# A nanobody against an Acinetobacter DUF551 protein

The binder covers a patch of strands and loops where phenylalanine, methionine and valine form a hydrophobic centre, bordered by acidic side chains. This surface belongs to the target, a DUF551 domain-containing protein from Acinetobacter.

Target sequence: MNANNDEVKQHWISVDDQLPENGNSCIATGFDWGKKENNRHFVVCEYFENMWVGDEGEEFKYLTHWMPLPAPPAQGDKS

Starting nanobody: EVQLVESGGGLVQAGGSLGLSCSASGLIDGIKFMGWYRQAPGKQREFVARIFRDGGTNYADTVKGRFTISRDNAKNTVYLQMNSLKPEDTAVYYCSSYFSRGRVYWGQGTLVTVSS

Modelled complex:
Amino acid sequence: MNANNDEVKQHWISVDDQLPENGNSCIATGFDWGKKENNRHFVVCEYFENMWVGDEGEEFKYLTHWMPLPAPPAQGDKS
Amino acid sequence: EVQLVESGGGLVQAGGSLGLSCSASGLIDGIKFMGWYRQAPGKQREFVARIFRDGGTNYADTVKGRFTISRDNAKNTVYLQMNSLKPEDTAVYYCSSYFSRGRVYWGQGTLVTVSS
């Protein structure tokens, strides 16, 4: 099975397993109103003291998983 | 740069009520949420309540049902109504504001003393 460093499918980290450090930006996901029968949504946010906060100061609730933001795209200039 | 100015602290008897306010000025457009922390002598600063720009609120378990945070957007002021006060609520109360990347601004604090 995947004990041998098979492809990283662990981009998603459960909020029940681990939380980001304070101030870290992440991609996170959960369900509207916390109900699995509702739509799954995806957000870019920051984590701070058990909160997930968007750029507009909105709190995102009911998030189930997160991952760090990927590295930015390579900058192309001055070639 | 944000300046936070607290007011409303004082001496109150147990079972009483007290309202705190915090006025924000300066470059306030980037504030994502504001709130209150408190620090009793010899203890670590602890979270009390916060209010997000969208109006959502969080409370520490020790104050739920007794404290209410609210905001007046026209005045850039956040309020903490404290009811059913206990001697354990005695502390310096600090207003805070959060921007991003862990950056928090603090007020100077206002002392609340609850006598038995």

Residues are numbered sequentially along each chain, not by an antibody scheme. Every verdict on binding comes from a prediction, so structures and outcomes alike are computed rather than measured. Each candidate makes substitutions in the incumbent, the best binder so far. Target residues are always marked as such.

## The hydrophobic centre and CDR3

Q: How does the candidate with F33K, R53N, Y98F and S100K fare against the starting design?

A: It is predicted to fare far worse. Originally, F33 rests on target F48, M51 and V53, and Y98 hydrogen-bonds to target E46. The candidate cannot be placed reliably. Burying a lysine or losing the tyrosine hydroxyl could be responsible.

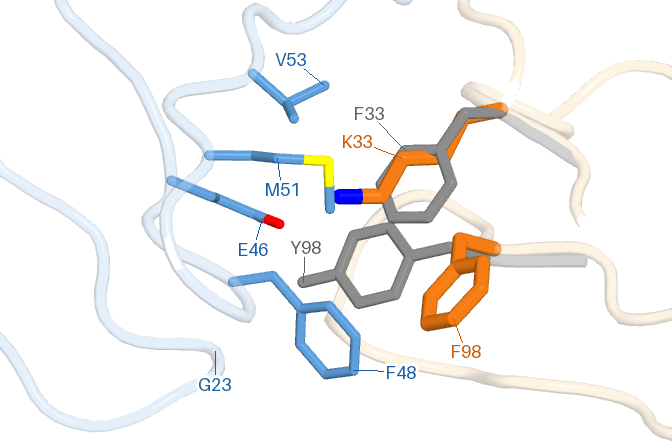
F33K and Y98F are laid onto the earlier pose near target E46, F48, M51 and V53, with old side chains gray, new ones orange and target residues blue. Dashes in these pictures mark polar contacts in a single prediction; only those that persist from model to model count as bonds in the text.

Q: Could G56N, S100G, R101G and V104D give the binder a tighter hold?

A: Yes, a tighter hold is predicted, and this becomes the incumbent. N56 reaches target E59, which glycine did not, and D54 gains a backbone hydrogen bond with target G57. Position 101 still bonds to target E46 through its backbone, which requires no arginine, while D104 only grazes target F48. No substitution can be credited alone.

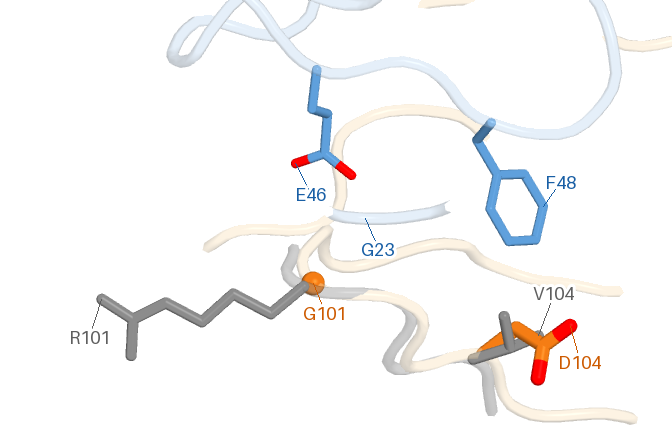
R101G and V104D appear with target G23, E46 and F48.

## CDR2 and the acidic loop

Q: Are R50H, F52D, N58Y and Y98F worth making?

A: Probably not; predicted binding falls sharply, with no dependable pose. In the incumbent, F52 lies against target M51, V53 and E59. Aspartate there plausibly gives up hydrophobic packing and repels the glutamate, though the other substitutions may also hurt.

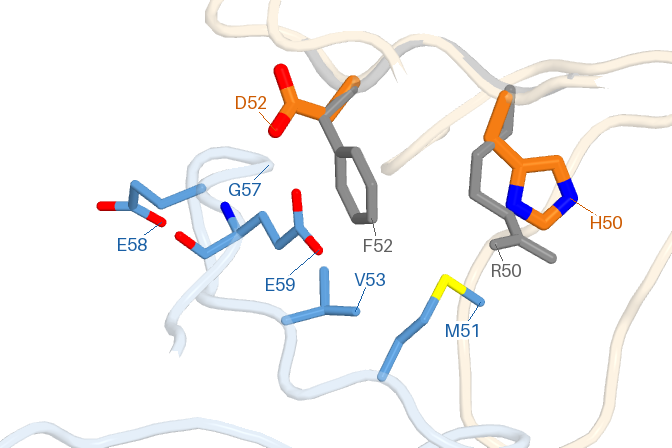
F52D and R50H are overlaid on the earlier pose beside target M51, V53 and E59.

Q: How does the N58D, Y98S, G101Y and D104L candidate compare with the incumbent?

A: It fares worse in the prediction. S98 loses the tyrosine's contacts with target E46 and F48. D58 trades a hydrogen bond to target E59 for a salt bridge with target K61, but sits near that glutamate's like charge. Although L104 packs against target F48, the gains apparently fall short of the losses.

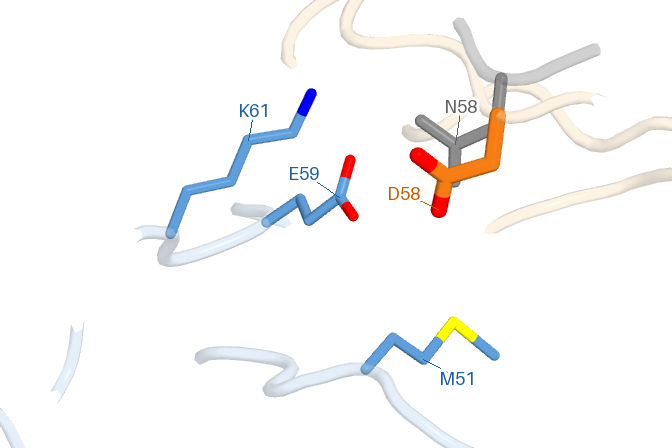
N58D appears with target M51, E59 and K61.

Q: Could F52H alone tighten the hold?

A: No, the modelled hold is looser. Histidine keeps target M51 and hydrogen-bonds to the backbone of target G57, but loses target V53 and E59. R53 and D54 also lose their backbone bonds to target G57. The larger, nonpolar ring seems to seat this loop better.

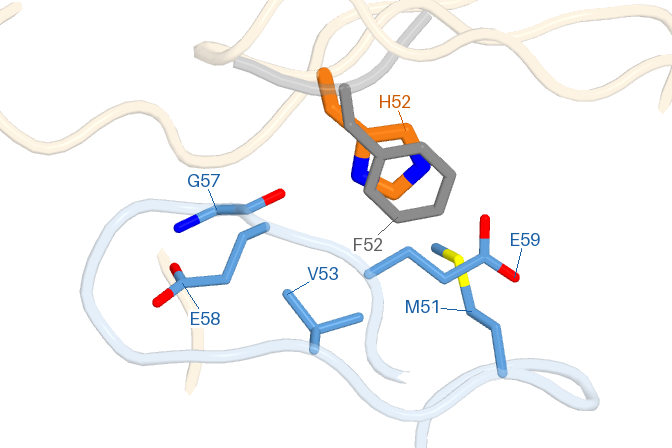
F52H appears with target M51, V53, G57 and E59.

Q: What about K32T, D54H, N58Y and G100N: worth it?

A: Probably not; binding is predicted to drop steeply. In the incumbent, K32 forms salt bridges with target E46 and D55, while D54 and N58 hydrogen-bond to the acidic loop. The candidate has no trustworthy pose, so blaming the loss of these polar links is an inference.

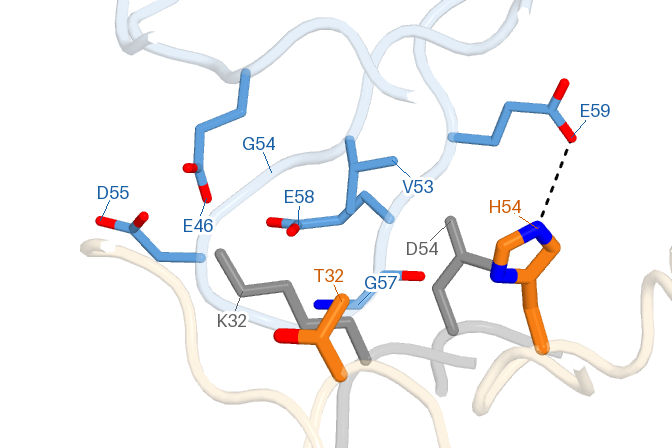
K32T and D54H appear with target E46, D55, G57 and E59.

## The rim of the interface

Q: How does G30S fare against the incumbent?

A: About equally, by prediction, so it is not kept. Neither glycine nor serine at this CDR1 position touches the target steadily.

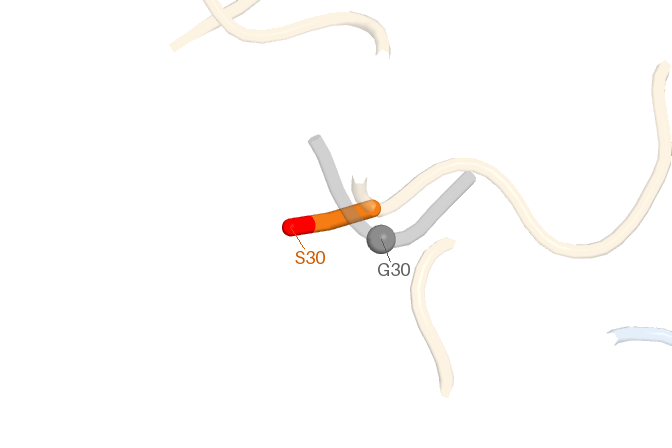
G30S is shown with no target residue near enough to draw.

Q: Could G30S, N56G and G100S together strengthen the grip?

A: No, a looser grip is expected. G56 cannot reach target E59, D54 loses its backbone bond with target G57, and K32 loses its salt bridge with target D55. Since G30S alone changes little, suspicion falls on positions 56 and 100.

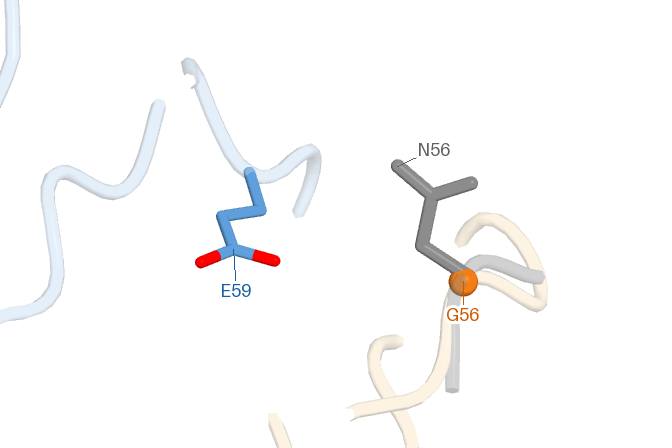
N56G appears beside target E59.

Q: Is it worth combining N56G, G100S and G101R?

A: Probably not; binding is predicted to fall. R101 adds a hydrogen bond to target S25, but position 56 again loses target E59, and D54 loses target G57. An added bond at one edge need not repay losses at another.

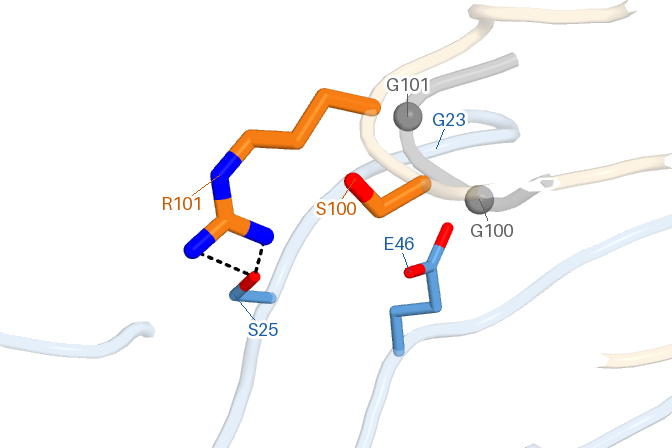
G101R and G100S appear with target G23, S25 and E46.

Q: How does the candidate carrying G30S, T57I and F99V fare?

A: It is predicted to fare better, and all three substitutions carry forward. None of these positions contacts the target steadily before or after, so the contacts do not explain the gain.

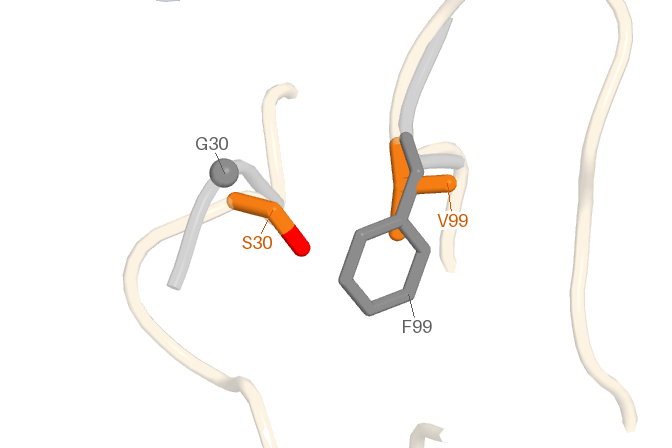
G30S and F99V are shown with no target residue within drawing range.

Q: Could R53I give a tighter hold?

A: No, the computed hold stays similar, and the incumbent remains. Isoleucine keeps arginine's packing and backbone hydrogen bond with target G57, suggesting that the main chain matters more here than the charge.

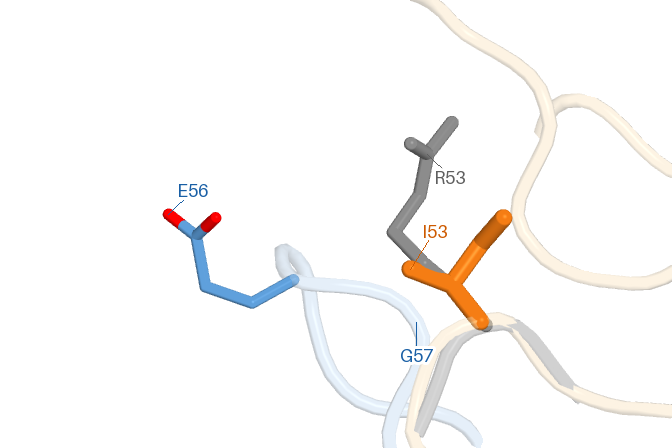
R53I appears with target E56 and G57.

## Side chains over the target's strands

Q: Would F33Y, F52L, G100R and G101P be worthwhile?

A: Probably not; a large loss of binding is predicted, and no convincing pose emerges. F33 and F52 both cover target M51 and V53 in the incumbent, so changing them together may spoil the fit. Proline could also disturb the backbone bond from position 101 to target E46.

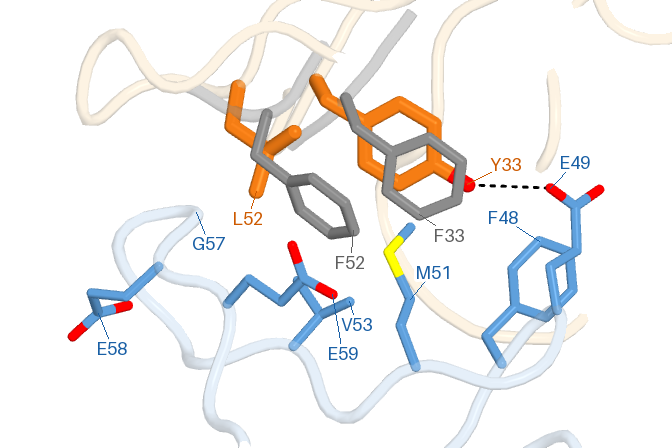
F52L and F33Y appear with target F48, M51, V53 and E59.

Q: How does the binder fare with K32M, F33L, N56Y and Y98P?

A: Far worse in the prediction, and its placement is uncertain. Methionine cannot replace K32's salt bridge with target D55, and proline lacks the hydroxyl and aromatic ring that Y98 offers target E46 and F48. Either loss could contribute.

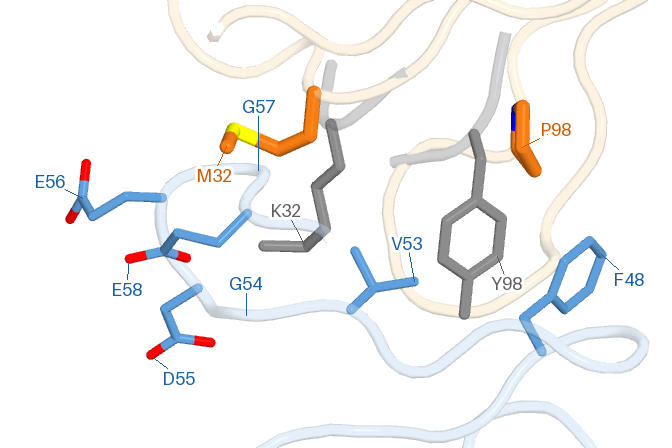
K32M and Y98P are superimposed on the earlier pose near target F48, V53 and D55.

Q: Could F52R, N58M and Y98N tighten the grip?

A: No, a far looser grip is predicted, without a reliable pose. The substitutions remove the rings that meet target M51 and F48, along with the amide that bonds to target E59. Adding positive charge near an acidic loop apparently cannot compensate.

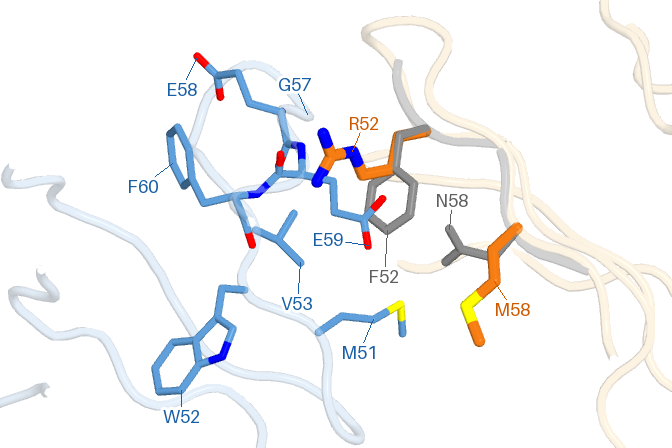
F52R and N58M are laid onto the earlier pose beside target M51, V53 and E59.

Q: What about F33V by itself: worth it?

A: Probably, yes. A gain in binding is predicted, and this becomes the incumbent. Valine gives up target F48 but keeps target M51 and V53. Y98 now reaches target M51, and R50 bonds to the backbone of target E49. A smaller hydrophobic side chain may let its neighbours settle closer.

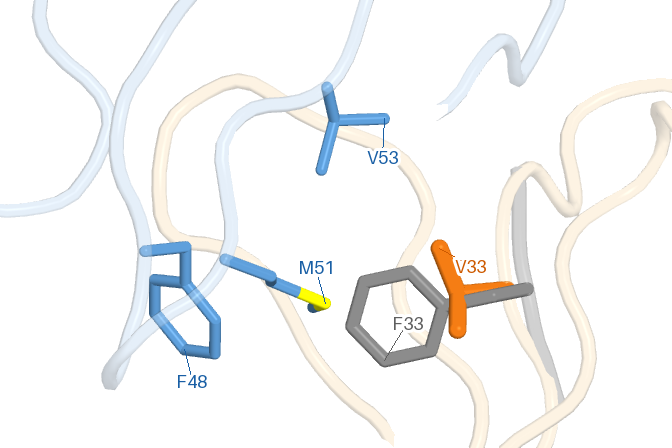
F33V appears with target F48, M51 and V53.

Q: How does the V33F, F52L, Y98F and G101R candidate compare?

A: It is predicted to fare far worse. F33 regains target F48, L52 keeps target M51 and E59, R101 bonds to target S25, and R50 forms a salt bridge with target E49. However, hydrogen bonds vanish between position 98 and target E46, R53 and target G57, and N58 and target E59. Undoing F33V and removing the hydroxyl are both plausible costs.

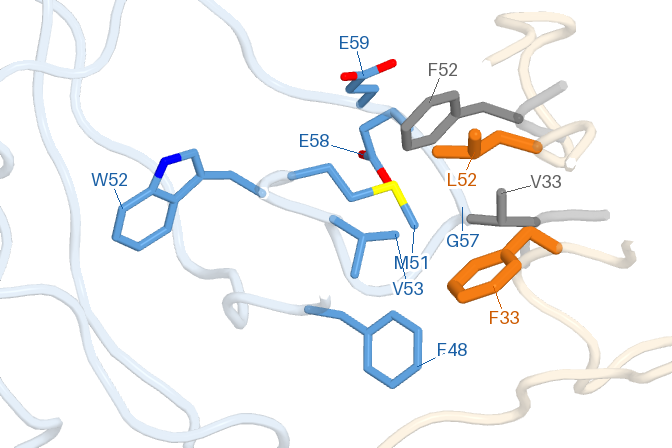
F52L and V33F appear with target F48, M51, V53 and E59.

## The edge beside target E59

Q: Could D29S, N56T and G100S give a tighter hold?

A: No, the predicted hold is looser. T56 still meets target E59, position 29 makes no steady contact, and position 100 still only brushes target E46. Elsewhere, R50 loses its bond to the backbone of target E49 and Y98 its packing against target E46, so the effect may be indirect.

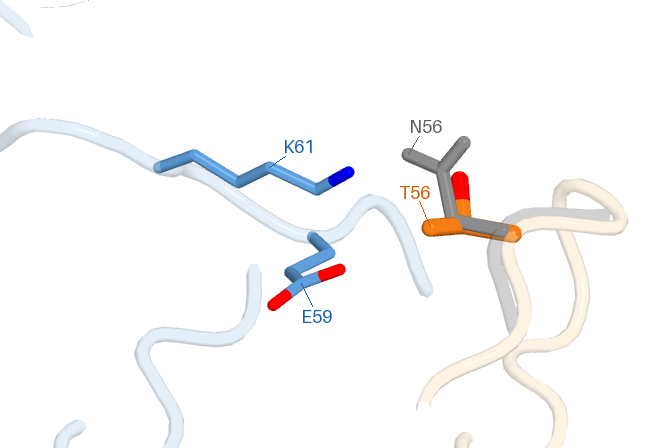
N56T appears with target E59 and K61.

## The whole interface

The best design carries G30S, F33V, G56N, T57I, F99V, S100G, R101G and V104D. It is predicted to bind far better than the starting nanobody, with moderate confidence in the modelled interface.

Final sequence: EVQLVESGGGLVQAGGSLGLSCSASGLIDSIKVMGWYRQAPGKQREFVARIFRDGNINYADTVKGRFTISRDNAKNTVYLQMNSLKPEDTAVYYCSSYVGGGRDYWGQGTLVTVSS

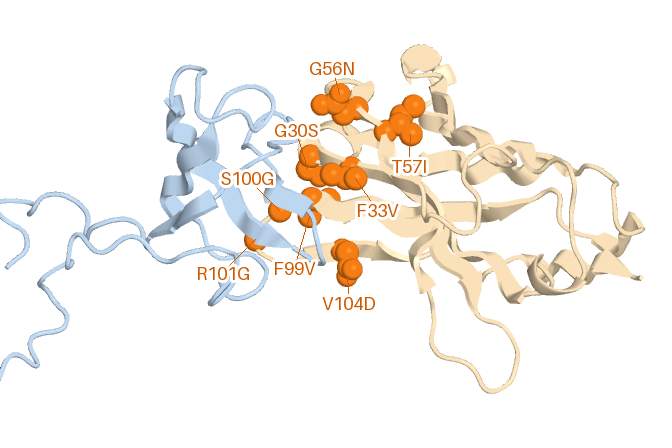
The final complex shows the target in pale blue and the binder in pale orange, with side chains that differ from the start as orange spheres.

Over target F48, M51 and V53, the predictions favor hydrophobic side chains of the right size: valine over phenylalanine at binder position 33, and phenylalanine over histidine at 52. Single substitutions support both choices. They also favor Y98, whose ring covers this centre while its hydroxyl reaches target E46, and a positive K32 facing target D55, though that evidence comes from combined substitutions.

Along the acidic loop, the predictions favor backbone hydrogen bonds from binder positions 53 and 54 to target G57, and neutral, polar asparagines at 56 and 58 beside target E59. Position 53 tolerates isoleucine. Glycines at 100 and 101 accompany the better designs, although their effects are never isolated. The changes to avoid, by these predictions, are charged residues at 33 or 52, replacement of Y98, and combinations that pull CDR2 away from the target's backbone.